User: The target is the RNase III inhibitor from Deinococcus.

Target sequence: MLQLVQGNIAGETSCAVATAANASLVGGGGVDGVIHRAAGPELLRAVRRIGGTPTGTAVVTPAFDLSRQGVRYVIHAVGPVWRGGNAGEAEALAGAYRASLRLAREQGCASVSLPSLSTGVYGYPPEKAAPIAVRTILDDLEHNGDLEVRLVLYGAEMLQTFERALAEAQG

Starting minibinder: GLENAFEELKELFEDDPDLQDMIDDIEKFFEEMKEELKGNEEVVDRLIDQMAEFLAFQFGEKGKVVEPEEFRKELREMWERIRQ

Co-folded model of the target and the binder:
């Protein structure tokens, strides 16, 4: 089941919550910044021990202070930097979503909350990213079993962009 | 010019391994992402802004008040050295 939600991903209560991480897992701003602030300093220490993960992949850690709201895991998903669309960005973006869903299932989660990967500082045009995200998630749910997926979007404009992509994928 | 970024701020973090590690990890990030970021000035500027805010927050959690603009300057110098 895929739901589109307008909100702050740090307030989510799904079993797994994904953040928009960078390949070196160094923290930062945007979604990753709000997740690190909510999870507390142990999250940064945990990803430091991992050391990084390639663009188009993801890793998982405990949820630390997010466990106070019922979250068990944080998934650190790495989407691509937008470079105009001819550097494999679409496959890397899809890969990051697929890896996130795989990791949620591997941890035994029945629910996962995901952000819009790469559409922040990495500059992926939302109108191009949204169809990839939606189709990747729907294909995964069809082939790998059901999961409660919440795609959590900051702001009404981003929500509307993803709503259009979902309507097109279902129509 | 300066040989290393963050030299003016070094005394604030030289005895704090967590802060030292953060700065080292950011440098490693720019080194590893160099080819993806070269020529992508808007993305680099936004990354520097976000990392400066993140550093200011993390230093502040340890009682060390540094304005994000000081971190922006140091991160820009770091990137200019790495991109060459």
């Amino acid at each position: 089941m895929l739901q589109l939600v307008q909100g702050n991903i740090a307030g989510e209560t799904s079993c797994a919550v994904a953040t928009a991480a960078n390949a070196s897992l160094v923290g930062g701003g945007g979604v990753d910044g709000v997740i690190h602030r909510a999870a507390g300093p142990e999250l940064l220490r945990a990803v430091r021990r991992i050391g990084g993960t390639p663009t188009g992949t993801a890793v998982v850690t405990p949820a630390f202070d997010l466990s106070r709201q019922g979250v068990r895991y944080v998934i650190h998903a790495v989407g691509p930097v937008w470079r105009g669309g001819n550097a494999g960005e679409a496959e890397a973006l899809a890969g990051a979503y697929r890896a996130s869903l795989r990791l949620a299932r591997e941890q035994g989660c029945a629910s996962v909350s995901l952000p819009s990967l790469s559409t922040g500082v990495y500059g992926y045009p939302p109108e191009k990213a949204a169809p990839i995200a939606v189709r990747t998630i729907l294909d995964d749910l069809e082939h790998n079993g059901d999961l409660e997926v919440r795609l959590v979007l900051y702001g009404a404009e981003m929500l509307q962009t993803f709503e259009r992509a979902l309507a097109e994928a279902q129509g | 010019g300066l040989e290393n970024a963050f030299e003016e701020l070094k005394e604030l973090f030289e005895d704090d391994p967590d802060l030292q590690d953060m700065i080292d990890d950011i440098e490693k990030f720019f080194e590893e992402m160099k080819e993806e970021l070269k020529g992508n000035e808007e993305v680099v500027d936004r990354l520097i802004d976000q990392m400066a805010e993140f550093l200011a927050f993390q230093f502040g959690e340890k009682g060390k008040v540094v304005e994000p603009e000081e971190f922006r300057k140091e991160l820009r110098e770091m990137w200019e050295r790495i991109r060459q």

All structures and binding changes here are computed predictions, not observations.

In the first trial, does the binder with F29->L/Q50->L hold the target more tightly than the starting design?

Reply: No, predicted binding is far weaker. Binder F29 lies against target N22, S24 and V26, and binder Q50 against target G29 and V121. The variant has no reliable pose, and neither replacement can be blamed alone. The start remains the incumbent.

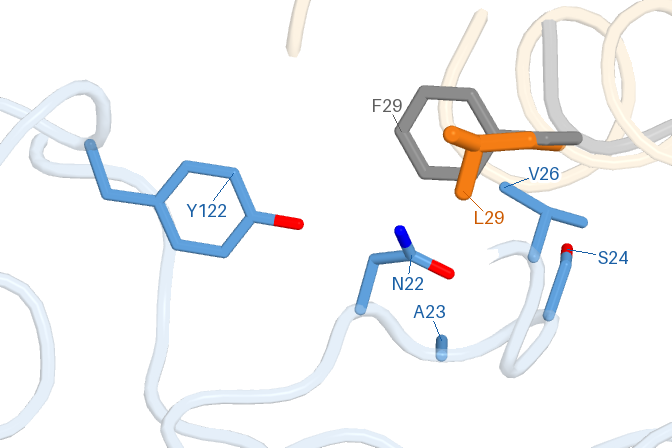
F29->L is overlaid on the earlier pose near target N22, S24 and V26, with the old side chain gray, the new one orange and target residues blue. Here and below, any dashes link polar atoms that lie close in one sampled model; the text goes by what most predictions agree on, which may be fewer bonds.

User: In which direction does V43->K push binding?

Reply: Sharply downward, in the prediction. Binder V43 nestles against target V81 and Y122, and with lysine the binder cannot be placed confidently. A long, charged side chain probably suits this nonpolar patch poorly.

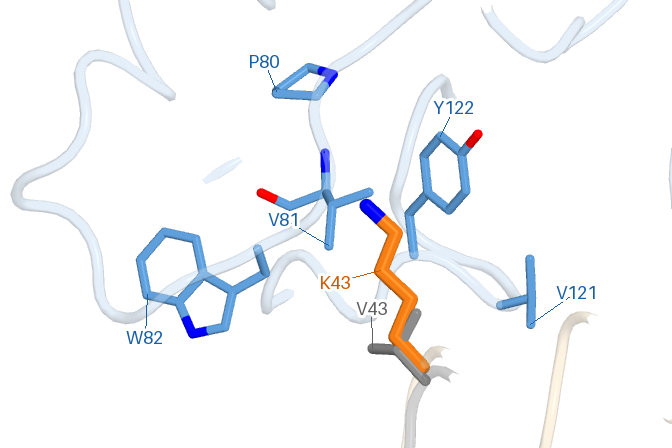
V43->K is overlaid on the earlier pose near target V81 and Y122.

User: Would D21->N/Q50->D strengthen the binder's grip?

Reply: No, the modelled grip is far weaker. Binder D21 forms a salt bridge with target R48, while binder Q50 meets target G29 and V121. No dependable pose emerges for the variant. Losing the bridge or putting a carboxylate against the target's glycine-rich loop could be costly, but this trial cannot separate them.

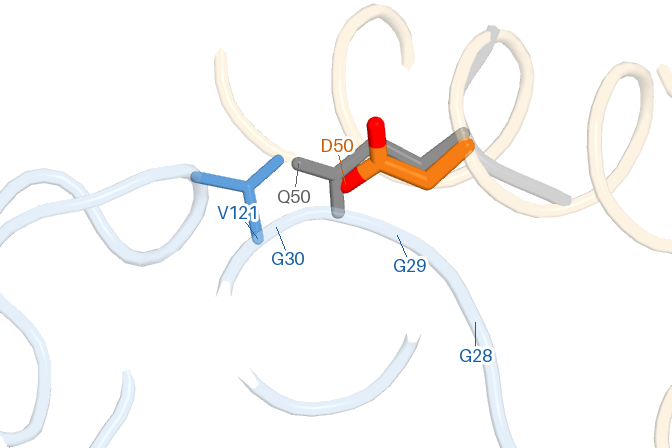
Q50->D is overlaid on the earlier pose near target G29 and V121.

User: Would F29->M/E35->P be a step backward?

Reply: No, it is a predicted step forward, and both replacements enter the incumbent. Binder M29 keeps phenylalanine's contacts with target N22, S24 and V26, and P35, like the glutamate, only grazes target R83.

The contacts change elsewhere. Binder M33 gains target Y122, binder E36 gains target V81, and binder R46 hydrogen-bonds to the backbone of target V121. Binder D21 loses its bridge to target R48, and binder L47 loses target V121 and Y122. The helices may settle differently, though neither replacement can take sole credit.

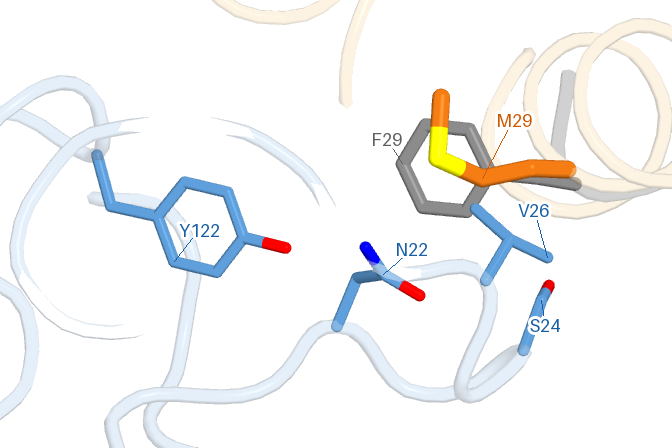
F29->M is shown with target N22, S24, V26 and Y122.

User: Claim: the M51->I variant binds better than the incumbent. Agree or disagree?

Reply: Disagree; it is expected to bind far worse. Binder M51 reaches target V26 and G28, whereas isoleucine makes no lasting contact. Its shorter, branched side chain probably cannot span the gap.

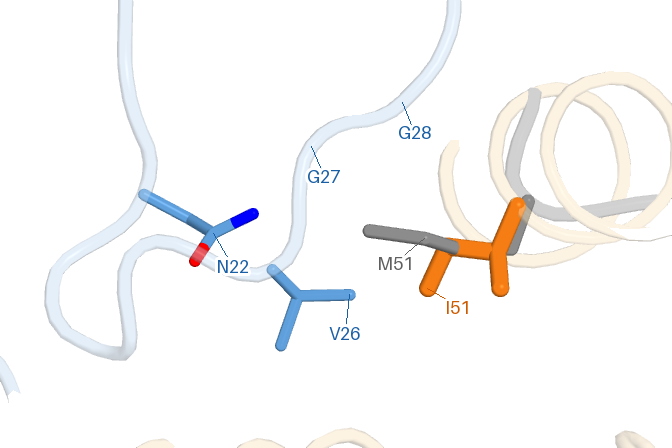
M51->I is shown with target V26, G27 and G28.

User: Does the D25->Y variant bind more tightly than the incumbent?

Reply: No, computed binding is much weaker. Binder D25 touches target V26 and pairs with the charge of target R48. Tyrosine touches both but cannot form the salt bridge, and binder R46 loses its hydrogen bond to target V121. New contacts from binder I26 to target V26 and from binder P35 to target R83 apparently do not compensate.

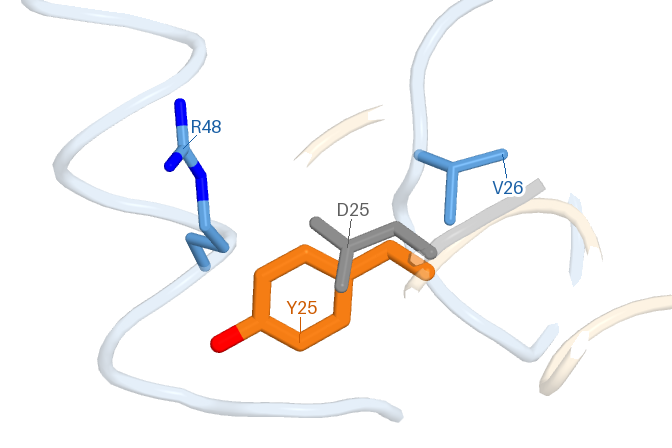
D25->Y is shown with target V26 and R48.

User: Which way does I26->E/F57->L move binding?

Reply: Steeply downward, by prediction. Binder I26 skims target V26, and binder F57 rests on target R37; the variant has no trustworthy pose. A charge near valine or the loss of a flat ring against arginine might hurt, but their shares are unknown.

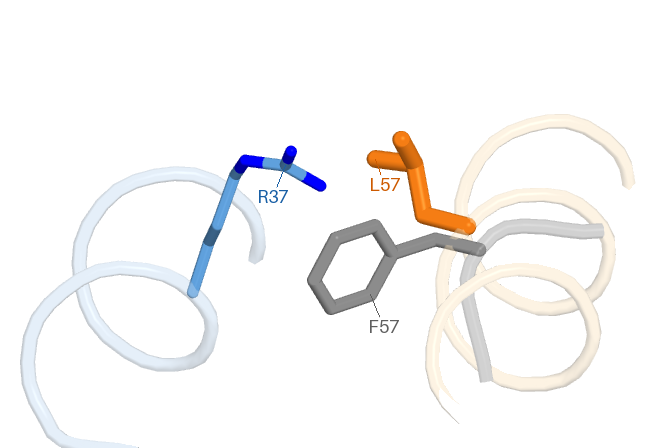
F57->L is shown with target R37.

User: Would M22->L strengthen the grip?

Reply: Yes, it strengthens predicted binding and joins the incumbent. Leucine touches target L44, as methionine does. Elsewhere, binder I26 gains target V26, binder F54 gains target H36, and the backbone of binder P35 hydrogen-bonds to target R83. The less flexible leucine may help seat the helices.

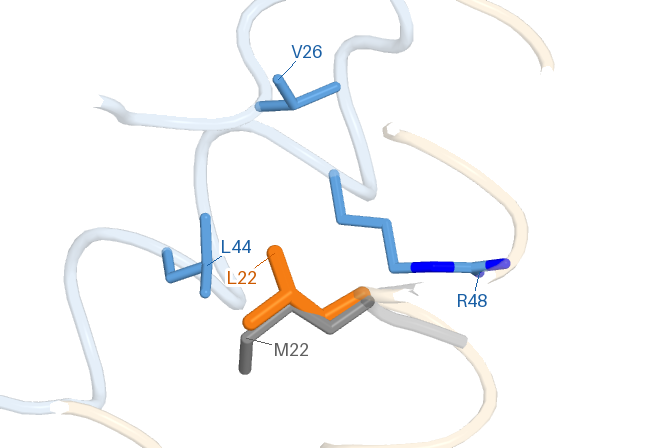
M22->L is shown with target V26, L44 and R48.

User: Would Q50->S set this binder back?

Reply: No, it is a modelled advance, and the incumbent takes it up. Binder Q50 leans on target G29 and V121. Serine instead hydrogen-bonds to the backbone of G29 through both its side chain and its own backbone. A small, neutral hydrogen-bond donor plausibly lets the helix approach this loop, a combination that neither leucine nor aspartate offers.

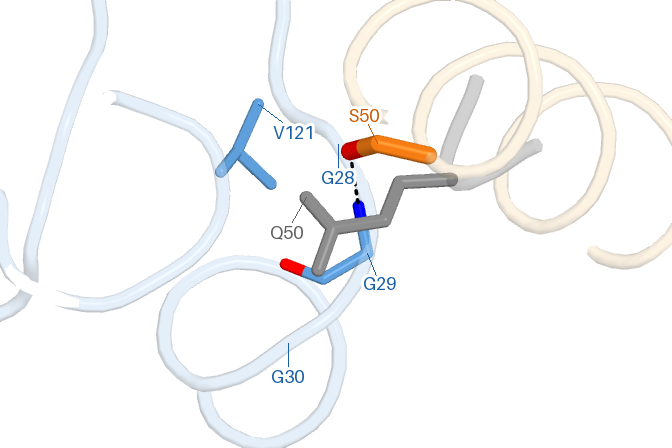
Q50->S is shown with target G28, G29, G30 and V121.

User: Claim: D21->N improves on the incumbent. Agree or disagree?

Reply: Disagree; predicted binding is about equal, so D21 stays. In this incumbent it again forms a salt bridge with target R48, and asparagine substitutes a hydrogen bond. The charge seems dispensable here, which points toward Q50->D in the earlier pair, although that trial has a different background.

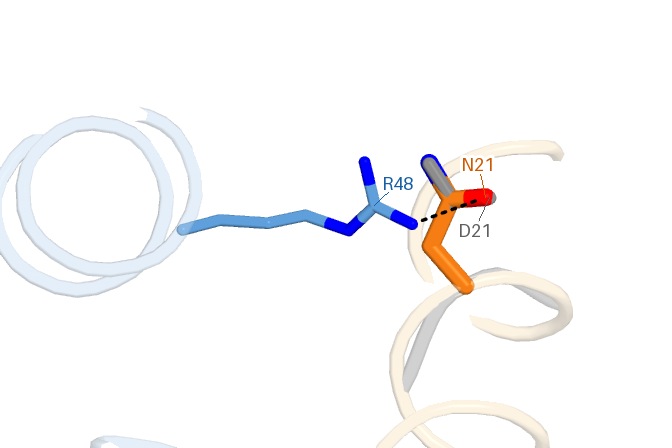
D21->N is shown with target R48.

User: Does E36->Q make the binder hold on more tightly?

Reply: No, computed binding is essentially unchanged, and the incumbent stands. Binder E36 touches target V81 and R83, while glutamine keeps only V81. The contact with R83 appears to add little.

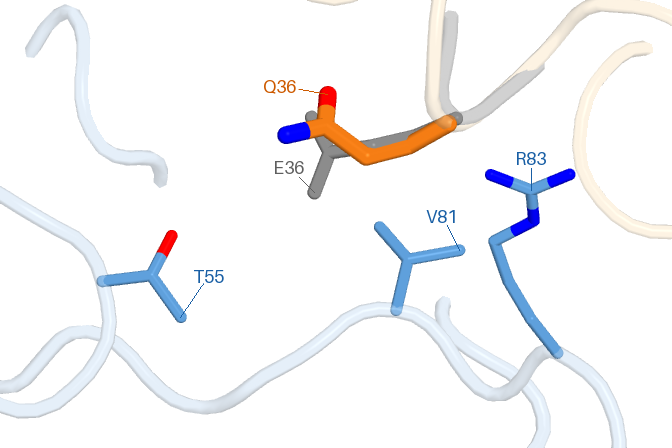
E36->Q is shown with target T55, V81 and R83.

User: In which direction does F57->Y push binding?

Reply: Nowhere much; the prediction stays put, and F57 is kept. Either ring lies against target R37, so the added hydroxyl seems to make little difference.

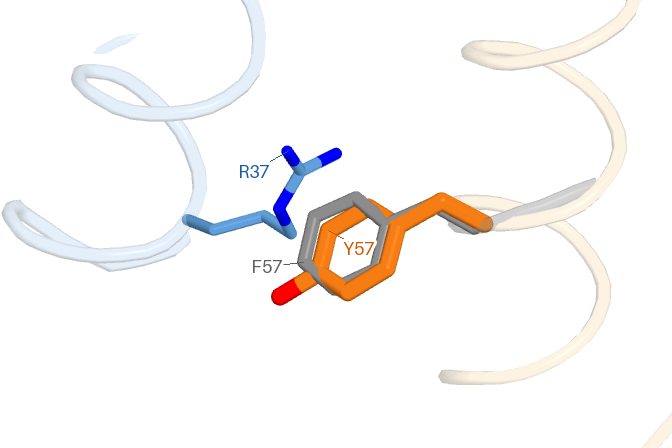
F57->Y is shown with target R37.

User: Would E53->L/Q58->W tighten the grip?

Reply: No, it weakens the predicted grip. Binder E53 brushes target G29 and R37, and leucine has no persistent contact. Binder Q58 hardly reaches target L44, while tryptophan presses on target P41 and L44. That added contact does not explain the decline.

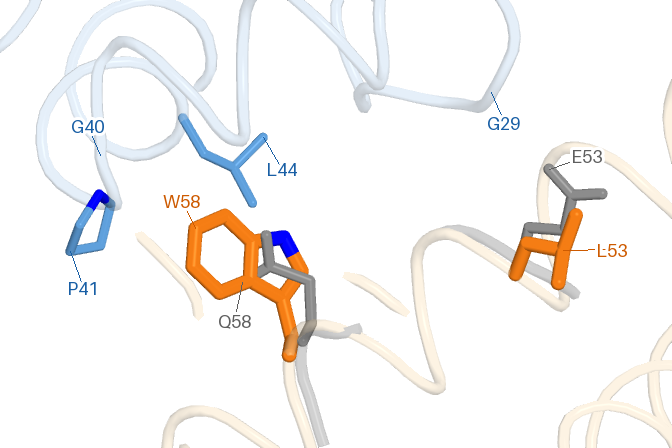
E53->L/Q58->W is shown with target G29, P41 and L44.

User: Would E53->L alone be a step backward?

Reply: No, in the prediction it is more like standing still, and the incumbent stays. Losing the faint contacts with target G29 and R37 costs little. This implicates Q58->W in the previous trial, perhaps because of its bulk.

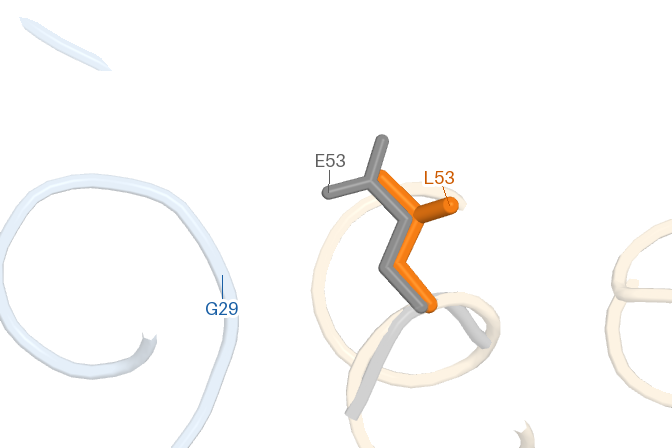
E53->L is shown with target G29.

User: Claim: the E36->D variant is a better binder. Agree or disagree?

Reply: Disagree; it is modelled as about equal and is not adopted. Like glutamine, aspartate keeps target V81 and lets go of target R83, suggesting that this position tolerates a change in either length or charge.

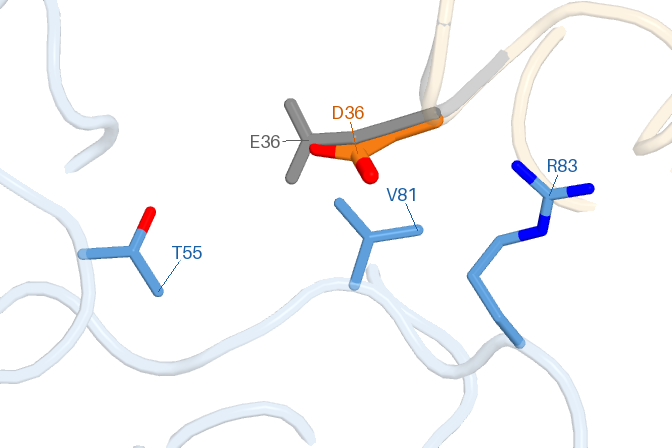
E36->D is shown with target T55, V81 and R83.

User: Does the E36->Q/F57->R variant bind more tightly than the incumbent?

Reply: No, predicted binding is far weaker. The binder adopts a different pose, in which Q36 loses target V81 and only skims target R83. Binder position 57 leaves target R37 for a salt bridge with target E157. Since E36->Q alone is neutral, F57->R is the likely cause, possibly through repulsion from R37.

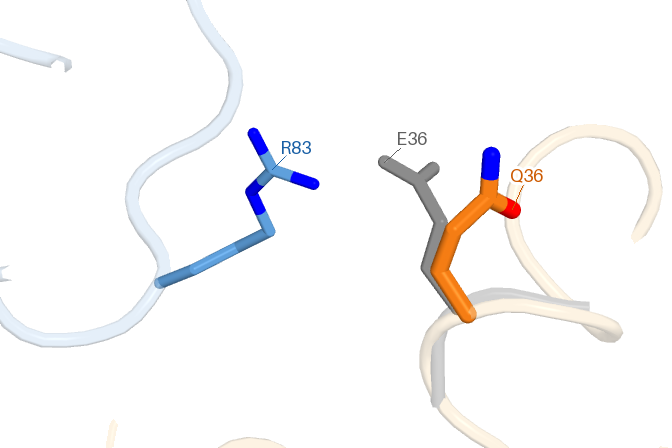
E36->Q is shown near target R83, with the old binder overlaid on the new pose.

User: Which design is best overall?

Reply: The incumbent carrying M22->L/F29->M/E35->P/Q50->S, which is predicted to bind far better than the start and has a confidently modelled interface.

Final sequence: GLENAFEELKELFEDDPDLQDLIDDIEKMFEEMKPELKGNEEVVDRLIDSMAEFLAFQFGEKGKVVEPEEFRKELREMWERIRQ

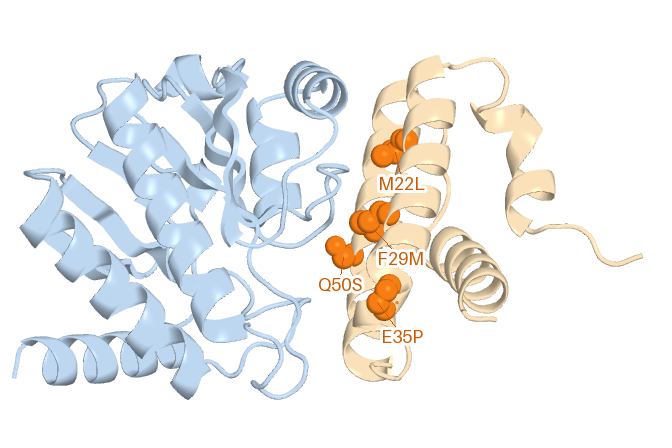
The final complex has the target in pale blue, the binder in pale orange and the side chains that differ from the start as orange spheres.

User: What does this target want from a binder?

Reply: The predictions favor nonpolar side chains against the target's loops: binder V43 at target V81 and Y122, a long M51 at target V26 and G28, and M29 at target N22, S24 and V26, though M29's benefit is seen only together with P35. They also favor leucine at binder position 22 and a small hydrogen-bonding serine at 50, facing target G29. Binder F54 covers target G27, G28, H36 and L44, but no trial tests it.

Target R48 appears to want a carboxylate at binder position 25, and target R37 an aromatic ring at binder position 57. Binder positions 21, 36 and 53 tolerate the replacements tried.

The predictions argue against lysine at binder position 43, isoleucine at 51 and tyrosine at 25, and probably against aspartate at 50, arginine at 57 and tryptophan at 58.